# Nanobody mutations against a T9SS type A sorting domain

The target was a T9SS type A sorting domain-containing protein from an Aerophobetes bacterium, possibly a single domain of the full protein. The site comprised several β-strands and their adjoining loops. Every structure and binding effect described here was computed, and none was measured.

Target sequence: MRADLKVGLPAVAPALESLIVYPNPFKAAAGHSYITFEALTKEVTIRIFTLSGELVRKVELPFQYSWNWDLKNEQGEDVARGIYLYLVTNEAGEMRRGKIAVL

Starting nanobody sequence: QVQLVESGGGVVQAGGSLRLSCAASGSIYSIIFAAWYRQAPGNVRRLVAAIFSSGEIINYEDSVRGRFTISRDNAENTVSLQMNSLKPEDTAIYYCNVDVLLRGTTDSYESWGQGTQVTVSS

Modelled complex:
């Protein structure tokens, strides 16, 4: 499928090595509203976990260059302040991960 | 910051089994996340399986589902990959990758193993 081939619009990234996740730290007091996962490939799954391993949020994105996390868990509740881990994978078998501080 | 020791690789006939082990040492409070990757000759490194401190498991490759099992031992700071019903296409260098919580911090640190060769002969 060629849904990403619109004239003048970016397609998905060719690989996850360009993934960036910002802002980090997230600071609601500084006016931040979401954390952006940018330079995604096709067929991406993003998982966000607490440091204890509890799943906070999971999304599947078949063709999307970026995704904004609104700092809510799977139940739609605001997440607590703390350190979170993200895991970004795709069907090509690539993975990128990192940490997010929510202040 | 953290030392990883990988073991359990080697040569095995198709249909056989191997158990890879990755032991983390240093000023480690715990392994909070661990994964095994593999890299076949001429290919990019690919994620095989991951496990969180809670025991949640994520399996990434359909070709290994039901054959490979990731597990962890919190007391030994060890992550293992049990590989059953091995096939020649499983031949690769396998790498352990961990995030660990160090003593005296509230942050985690990433580390990679040196890689262990697995060769499956027909």
């Amino acid at each position: 499928m060629r849904a990403d081939l619109k004239v003048g619009l970016p397609a998905v990234a060719p690989a996850l090595e360009s993934l960036i996740v910002y802002p980090n730290p997230f600071k609601a007091a500084a006016g931040h509203s979401y954390i952006t996962f940018e330079a995604l490939t096709k067929e991406v799954t993003i998982r966000i976990f607490t440091l204890s391993g509890e799943l906070v949020r999971k999304v599947e994105l078949p063709f999307q260059y970026s995704w904004n996390w609104d700092l809510k868990n799977e139940q739609g509740e605001d997440v607590a302040r703390g350190i979170y881990l993200y895991l970004v994978t795709n069907e090509a078998g690539e993975m990128r991960r990192g940490k997010i501080a929510v202040l | 910051q953290v030392q990883l020791v990988e073991s359990g690789g080697g040569v095995v006939q198709a249909g056989g089994s191997l158990r890879l082990s990755c032991a983390a040492s240093g000023s480690i409070y715990s392994i909070i996340f661990a994964a095994w990757y593999r890299q076949a000759p001429g290919n990019v490194r690919r994620l095989v399986a991951a496990i969180f401190s809670s025991g949640e498991i994520i399996n990434y490759e359909d070709s290994v589902r039901g054959r490979f099992t990731i597990s962890r031992d919190n007391a030994e700071n060890t992550v293992s990959l049990q590989m059953n019903s091995l096939k020649p296409e499983d031949t690769a260098i396998y790498y352990c990758n961990v995030d660990v919580l160090l003593r005296g911090t509230t942050d985690s640190y990433e580390s990679w193993g040196q890689g262990t060769q697995v060769t499956v002969s027909s």

Residues were numbered sequentially along each chain, without an antibody numbering scheme. All mutations were in the nanobody, and each mutant was compared with the parent sequence, meaning the best design up to that point. The starting nanobody could not be placed reliably on the target.

## CDR1 and CDR2 near target Leu51 and Phe49

The predicted affinity class for Ile32Lys, in CDR1, was compromised. Neither mutant nor parent had a dependable binding mode, so contacts could not explain the difference.

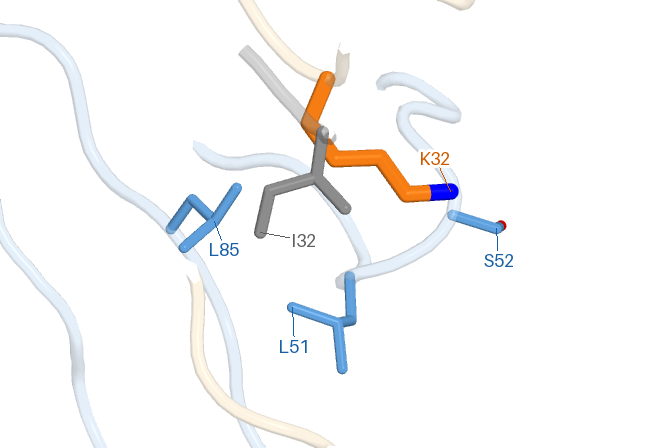
Ile32Lys near target Leu51, Ser52 and Leu85, with the old side chain gray, the new one orange and target residues blue. Here and below, any dashes link polar atoms that lie close in one sampled model; a bond that most other predictions lack is treated as absent in the text.

The Phe52Met mutant, altered in CDR2, likely engaged the target more strongly. A credible complex emerged, with Met52 resting against target Phe49. Flexible methionine may have fitted where a rigid ring could not. This mutant became the parent sequence.

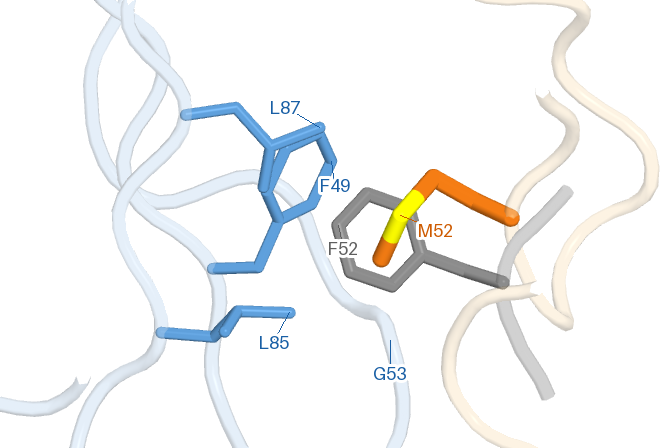
Phe52Met with target Phe49, Gly53, Leu85 and Leu87.

Predicted binding strength for Ile32Lys, retested in this background, seemed far lower than for the parent sequence. Ile32 had lain against target Leu51, whereas the lysine mutant had no reliable placement. A charge was probably poorly tolerated beside this nonpolar residue.

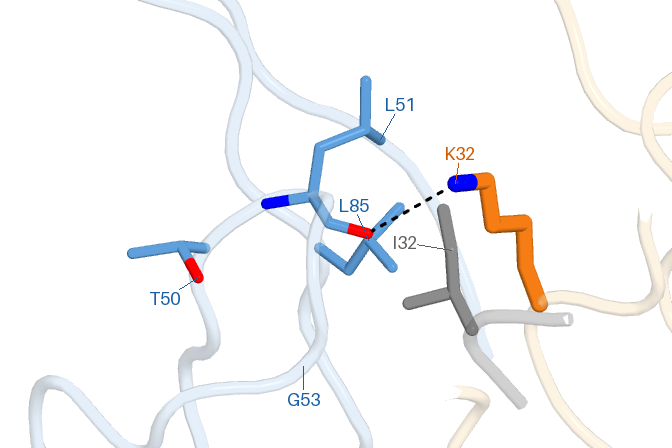
Ile32Lys with target Thr50, Leu51, Gly53 and Leu85.

Met52Ile was expected to weaken the complex. Isoleucine still met target Phe49, and nanobody Ser53 gained a hydrogen bond to the backbone of target Gly53. The contacts did not account for the loss, although branching near the backbone may have worsened the fit.

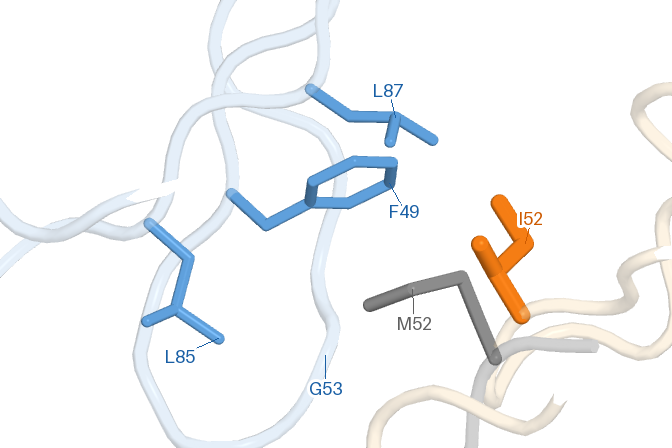
Met52Ile with target Phe49, Gly53, Leu85 and Leu87.

## The three CDRs across the target strands

The mutant combining Phe33His, Ser53Asn, Ile58Leu and Thr106Ile showed greatly reduced binding in the prediction. In the parent, Phe33 had covered target Leu87, Met95 and Arg97, and Ser53 had hydrogen-bonded to the backbone of target Ser52. Ile58 had leaned on target Arg47 and Leu87, while Thr106 had grazed target Leu51 and Ile83. The mutant lacked a credible binding mode, and no single mutation could be blamed.

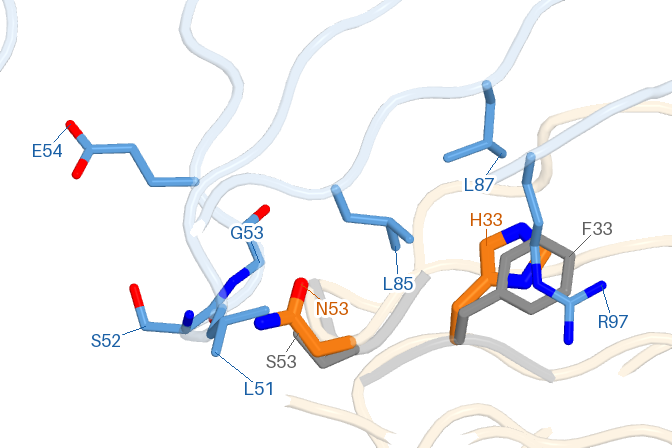
Phe33His and Ser53Asn, with the mutant laid onto the parent's pose, near target Ser52, Gly53, Leu87 and Arg97.

The computed affinity class for Ile32Leu, Ser53Arg, Ser54Tyr and Asp107Arg together was severely compromised, and placement again became unreliable. The mutations removed a contact with target Leu51, enlarged two serines beside target Ser52 and Gly53, and reversed the charge that had paired with target Lys99. Crowding and repulsion were both plausible, but were not tested separately.

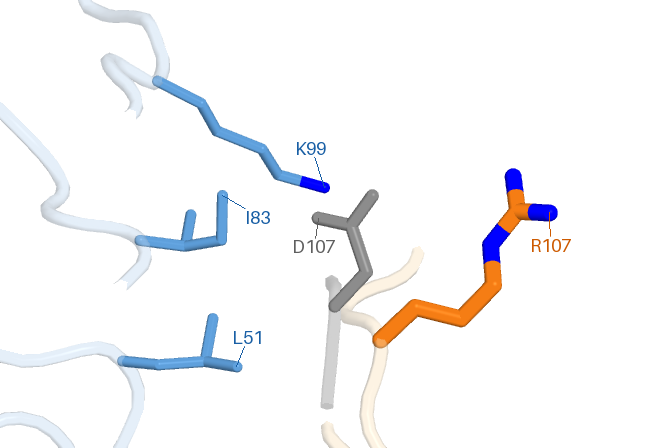
Asp107Arg with target Leu51, Ile83 and Lys99.

Engagement of the target likely faded with Ile32Trp. The tryptophan lay against target Leu85 and Arg97 instead of Leu51. Unlike lysine, it preserved a defined complex, which suggested that this position tolerated nonpolar bulk better than charge while still favoring isoleucine.

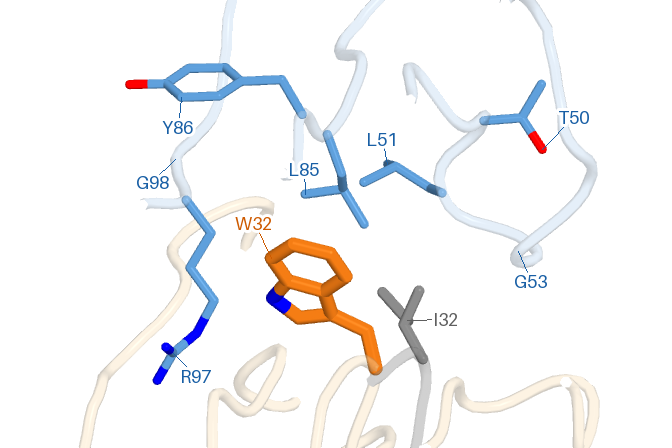
Ile32Trp with target Leu51, Leu85, Tyr86 and Arg97.

Modelled binding strength for Met52Gln was far below that of the parent sequence. The contact with target Phe49 disappeared along with any trustworthy placement. Glutamine resembles methionine in length and flexibility, so its polar amide was the probable liability.

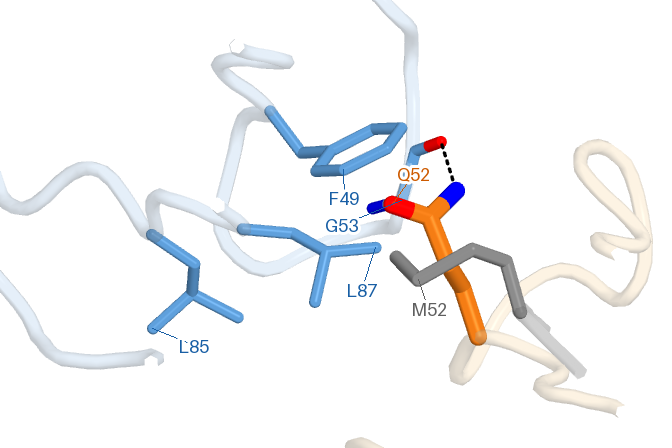
Met52Gln with target Phe49, Gly53, Leu85 and Leu87.

Ser108His, in CDR3, was expected to loosen the complex. A backbone hydrogen bond had linked Ser108 to target Lys99, whereas histidine merely rested against that lysine. The added surface apparently did not compensate for the lost bond.

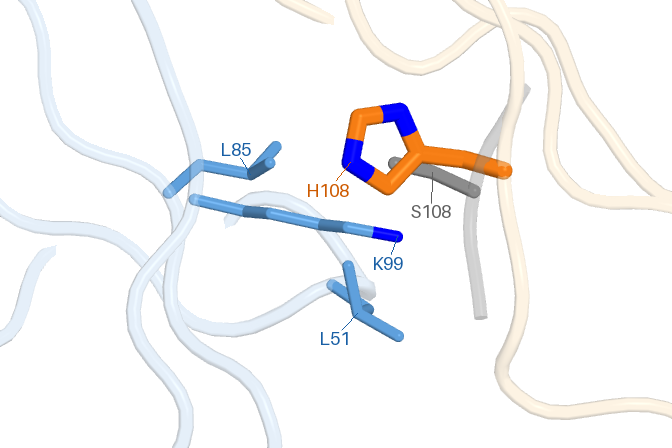
Ser108His with target Leu51, Leu85 and Lys99.

The mutant carrying Phe33Glu, Glu56Met, Asp99Trp and Glu110Asp showed reduced predicted binding. Glu33 kept target Leu87 and formed a salt bridge with target Arg97, but no longer reached Met95. Met56 exchanged a salt bridge with target Arg47 for contact with Phe49 and Leu55. Trp99 gave up its salt bridge to target Arg97 and lay across Leu85, Arg97 and Gly98, while Asp110 retained the pairing with Arg97.

Elsewhere, hydrogen bonds formed to the backbones of target Gly53 and Gly93, but nanobody Ile32, Ile58 and Asp107 lost their respective contacts with target Leu51, Leu87 and Lys99. The net loss could not be assigned to one mutation.

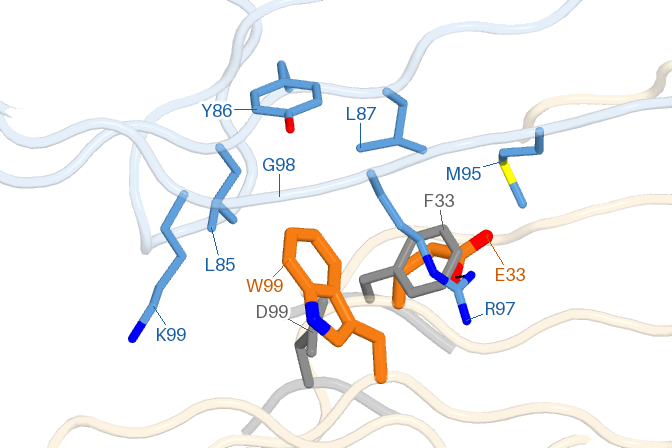
Phe33Glu and Asp99Trp with target Leu85, Leu87, Met95, Arg97 and Gly98.

## CDR2 along target Arg47 to Leu55

The predicted affinity class for Ser30Asn, Ala34Met, Glu56Tyr and Thr106Ile together was improved. Tyr56 replaced the salt bridge to target Arg47 with a broad contact across Arg47, Phe49 and Leu55, a surface plausibly suited to an aromatic ring. Ile106 settled against target Ile83, which threonine had only grazed. Asn30 brushed target Leu51, and position 34 remained without a persistent contact.

Nanobody Leu47 and Ser54 gained hydrogen bonds to the backbones of target Gly93 and Gly53, respectively, and Met52 also reached Gly53. Nanobody Ile32 lost target Leu51, and Asp107 lost its salt bridge to target Lys99. The gain belonged to the set, and all four mutations entered the parent sequence.

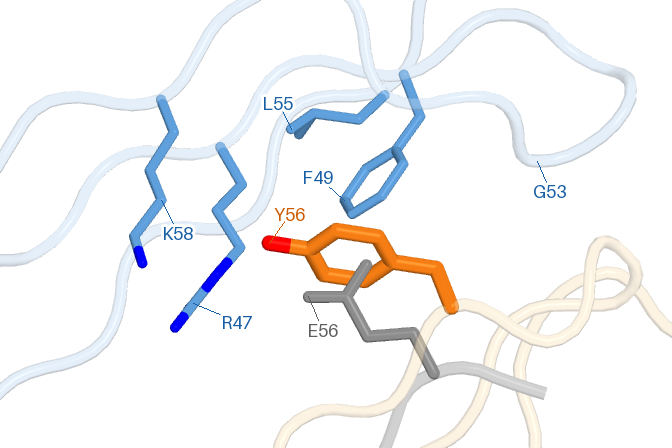
Glu56Tyr with target Arg47, Phe49, Gly53, Leu55 and Lys58.

The Met52Val mutant likely engaged the target less strongly. Valine kept the contacts with target Phe49 and Gly53. Nanobody Ile58 gained contacts with target Arg47 and Phe49, while Ser54 parted from target Glu54. These changes offered no clear explanation, but as with isoleucine, a β-branched side chain seemed a poorer fit than methionine.

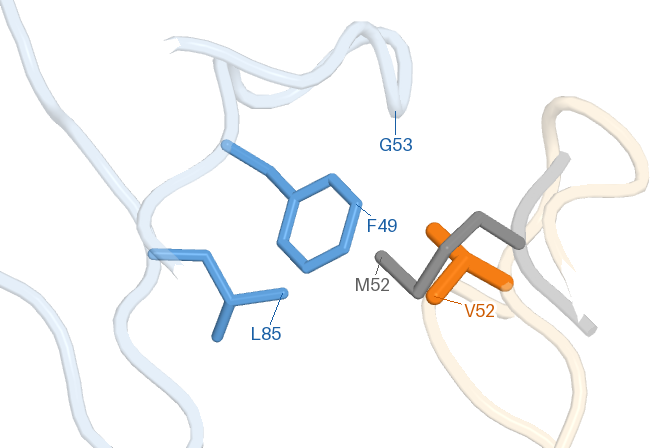
Met52Val with target Phe49, Gly53 and Leu85.

Computed binding strength for Tyr56Asp was lower than for the parent sequence. Aspartate made no lasting contact where tyrosine had covered target Arg47, Phe49 and Leu55, and the nanobody shifted. Its Asn30 and Asp107 gained interactions, including a restored salt bridge to target Lys99, but Arg46, Met52 and Ser53 each lost one. The result supported a role for the ring, although it did not isolate the earlier Glu56Tyr mutation.

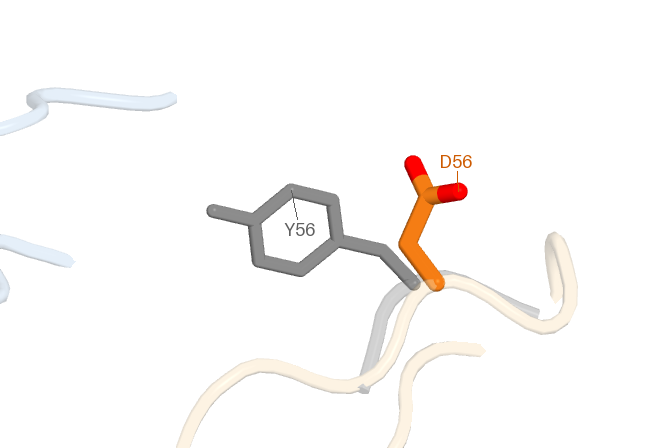
Tyr56Asp, with the parent laid onto the mutant's pose and no target residue close enough to be drawn.

## The patch around target Leu87, Met95 and Arg97

Phe33Ala, in CDR1, was expected to weaken the complex. Phenylalanine had covered target Leu87, Met95 and Arg97, whereas alanine only skimmed Arg97, probably leaving the patch underfilled. Nanobody Ile58 gained contact with target Phe49, but Ser54 lost target Glu54 and Asp99 lost its salt bridge to target Arg97.

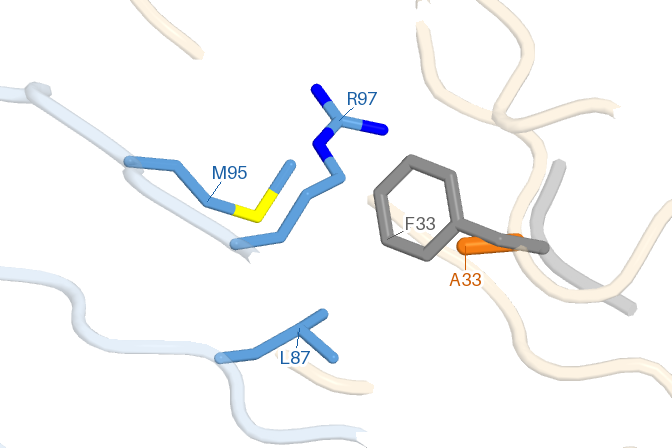
Phe33Ala with target Leu87, Met95 and Arg97.

The Phe33Leu mutant showed improved predicted binding. Leucine retained contact with target Leu87, Met95 and Arg97. In the nanobody framework, Tyr37 gained a hydrogen bond to target Arg97, and Leu47 closed against target Gly93. The same Ser54 and Asp99 interactions were lost as with alanine, so those losses alone did not decide the outcome. Leucine probably filled the patch while letting the framework approach, and it was carried into the parent sequence.

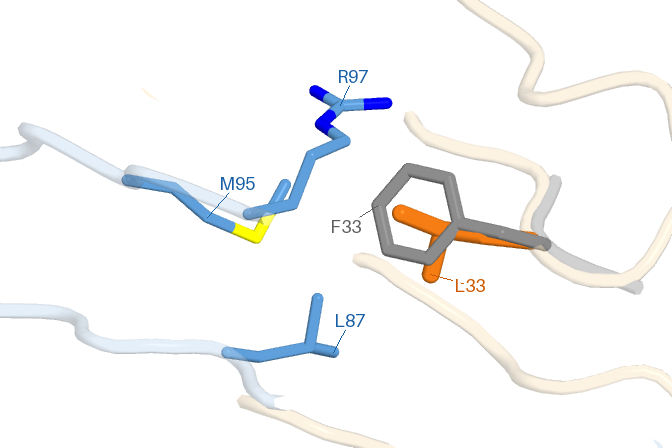
Phe33Leu with target Leu87, Met95 and Arg97.

The predicted affinity class for Asn97Lys, in CDR3, was severely compromised. Nanobody Asn97 had hydrogen-bonded to target Arg97, whereas lysine made only glancing contact with target Met95. Nanobody Leu33 and Tyr37 also lost target Arg97, and Ser108 lost its hydrogen bond to target Lys99, although Asp99 regained its salt bridge. A positive charge beside the arginine probably disturbed the surrounding network.

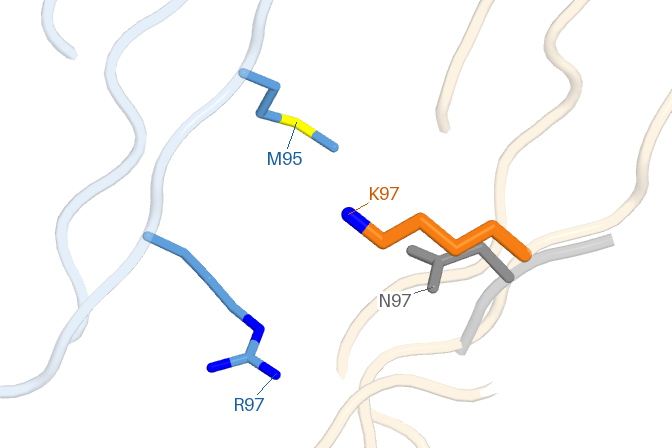
Asn97Lys with target Met95 and Arg97.

## The assembled interface

The best design overall carried Ser30Asn, Phe33Leu, Ala34Met, Phe52Met, Glu56Tyr and Thr106Ile. It was predicted to bind far better than the starting nanobody, through a confidently modelled interface.

Final nanobody sequence: QVQLVESGGGVVQAGGSLRLSCAASGSIYNIILMAWYRQAPGNVRRLVAAIMSSGYIINYEDSVRGRFTISRDNAENTVSLQMNSLKPEDTAIYYCNVDVLLRGTIDSYESWGQGTQVTVSS

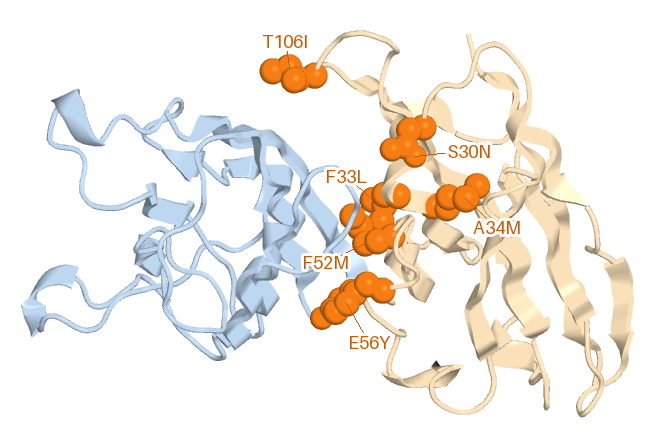
The whole final complex, with the target pale blue, the nanobody pale orange and side chains that differ from the start as orange spheres.

The predictions favored nonpolar side chains of particular shapes across the target strands. These were flexible, unbranched Met52 against target Phe49, Gly53 and Leu85; Ile32 against target Leu51 and Leu85; and medium-sized Leu33 over target Leu87, Met95 and Arg97. Aromatic Tyr56 covered target Arg47, Phe49 and Leu55. Nanobody Ile58 and Ile106 extended the nonpolar contact, although neither was tested alone.

Polar groups completed the modelled interface. Target Arg97 was held by hydrogen bonds from nanobody Tyr37 and Asn97 and a salt bridge from Glu110, and target Lys99 by a hydrogen bond with Ser108. Nanobody Ser53 and Ser54 bonded to the target backbone at Ser52 and Gly53, as did framework Arg46 and Leu47 along Glu91 to Gly93. Nanobody Asp62 remained near the like-charged target Glu91, an untested potential liability.

The predictions most strongly disfavored lysine at nanobody positions 32 and 97 and a polar amide at 52. They also argued against tryptophan at 32, phenylalanine or β-branched residues at 52, alanine at 33, aspartate at 56 and histidine at 108.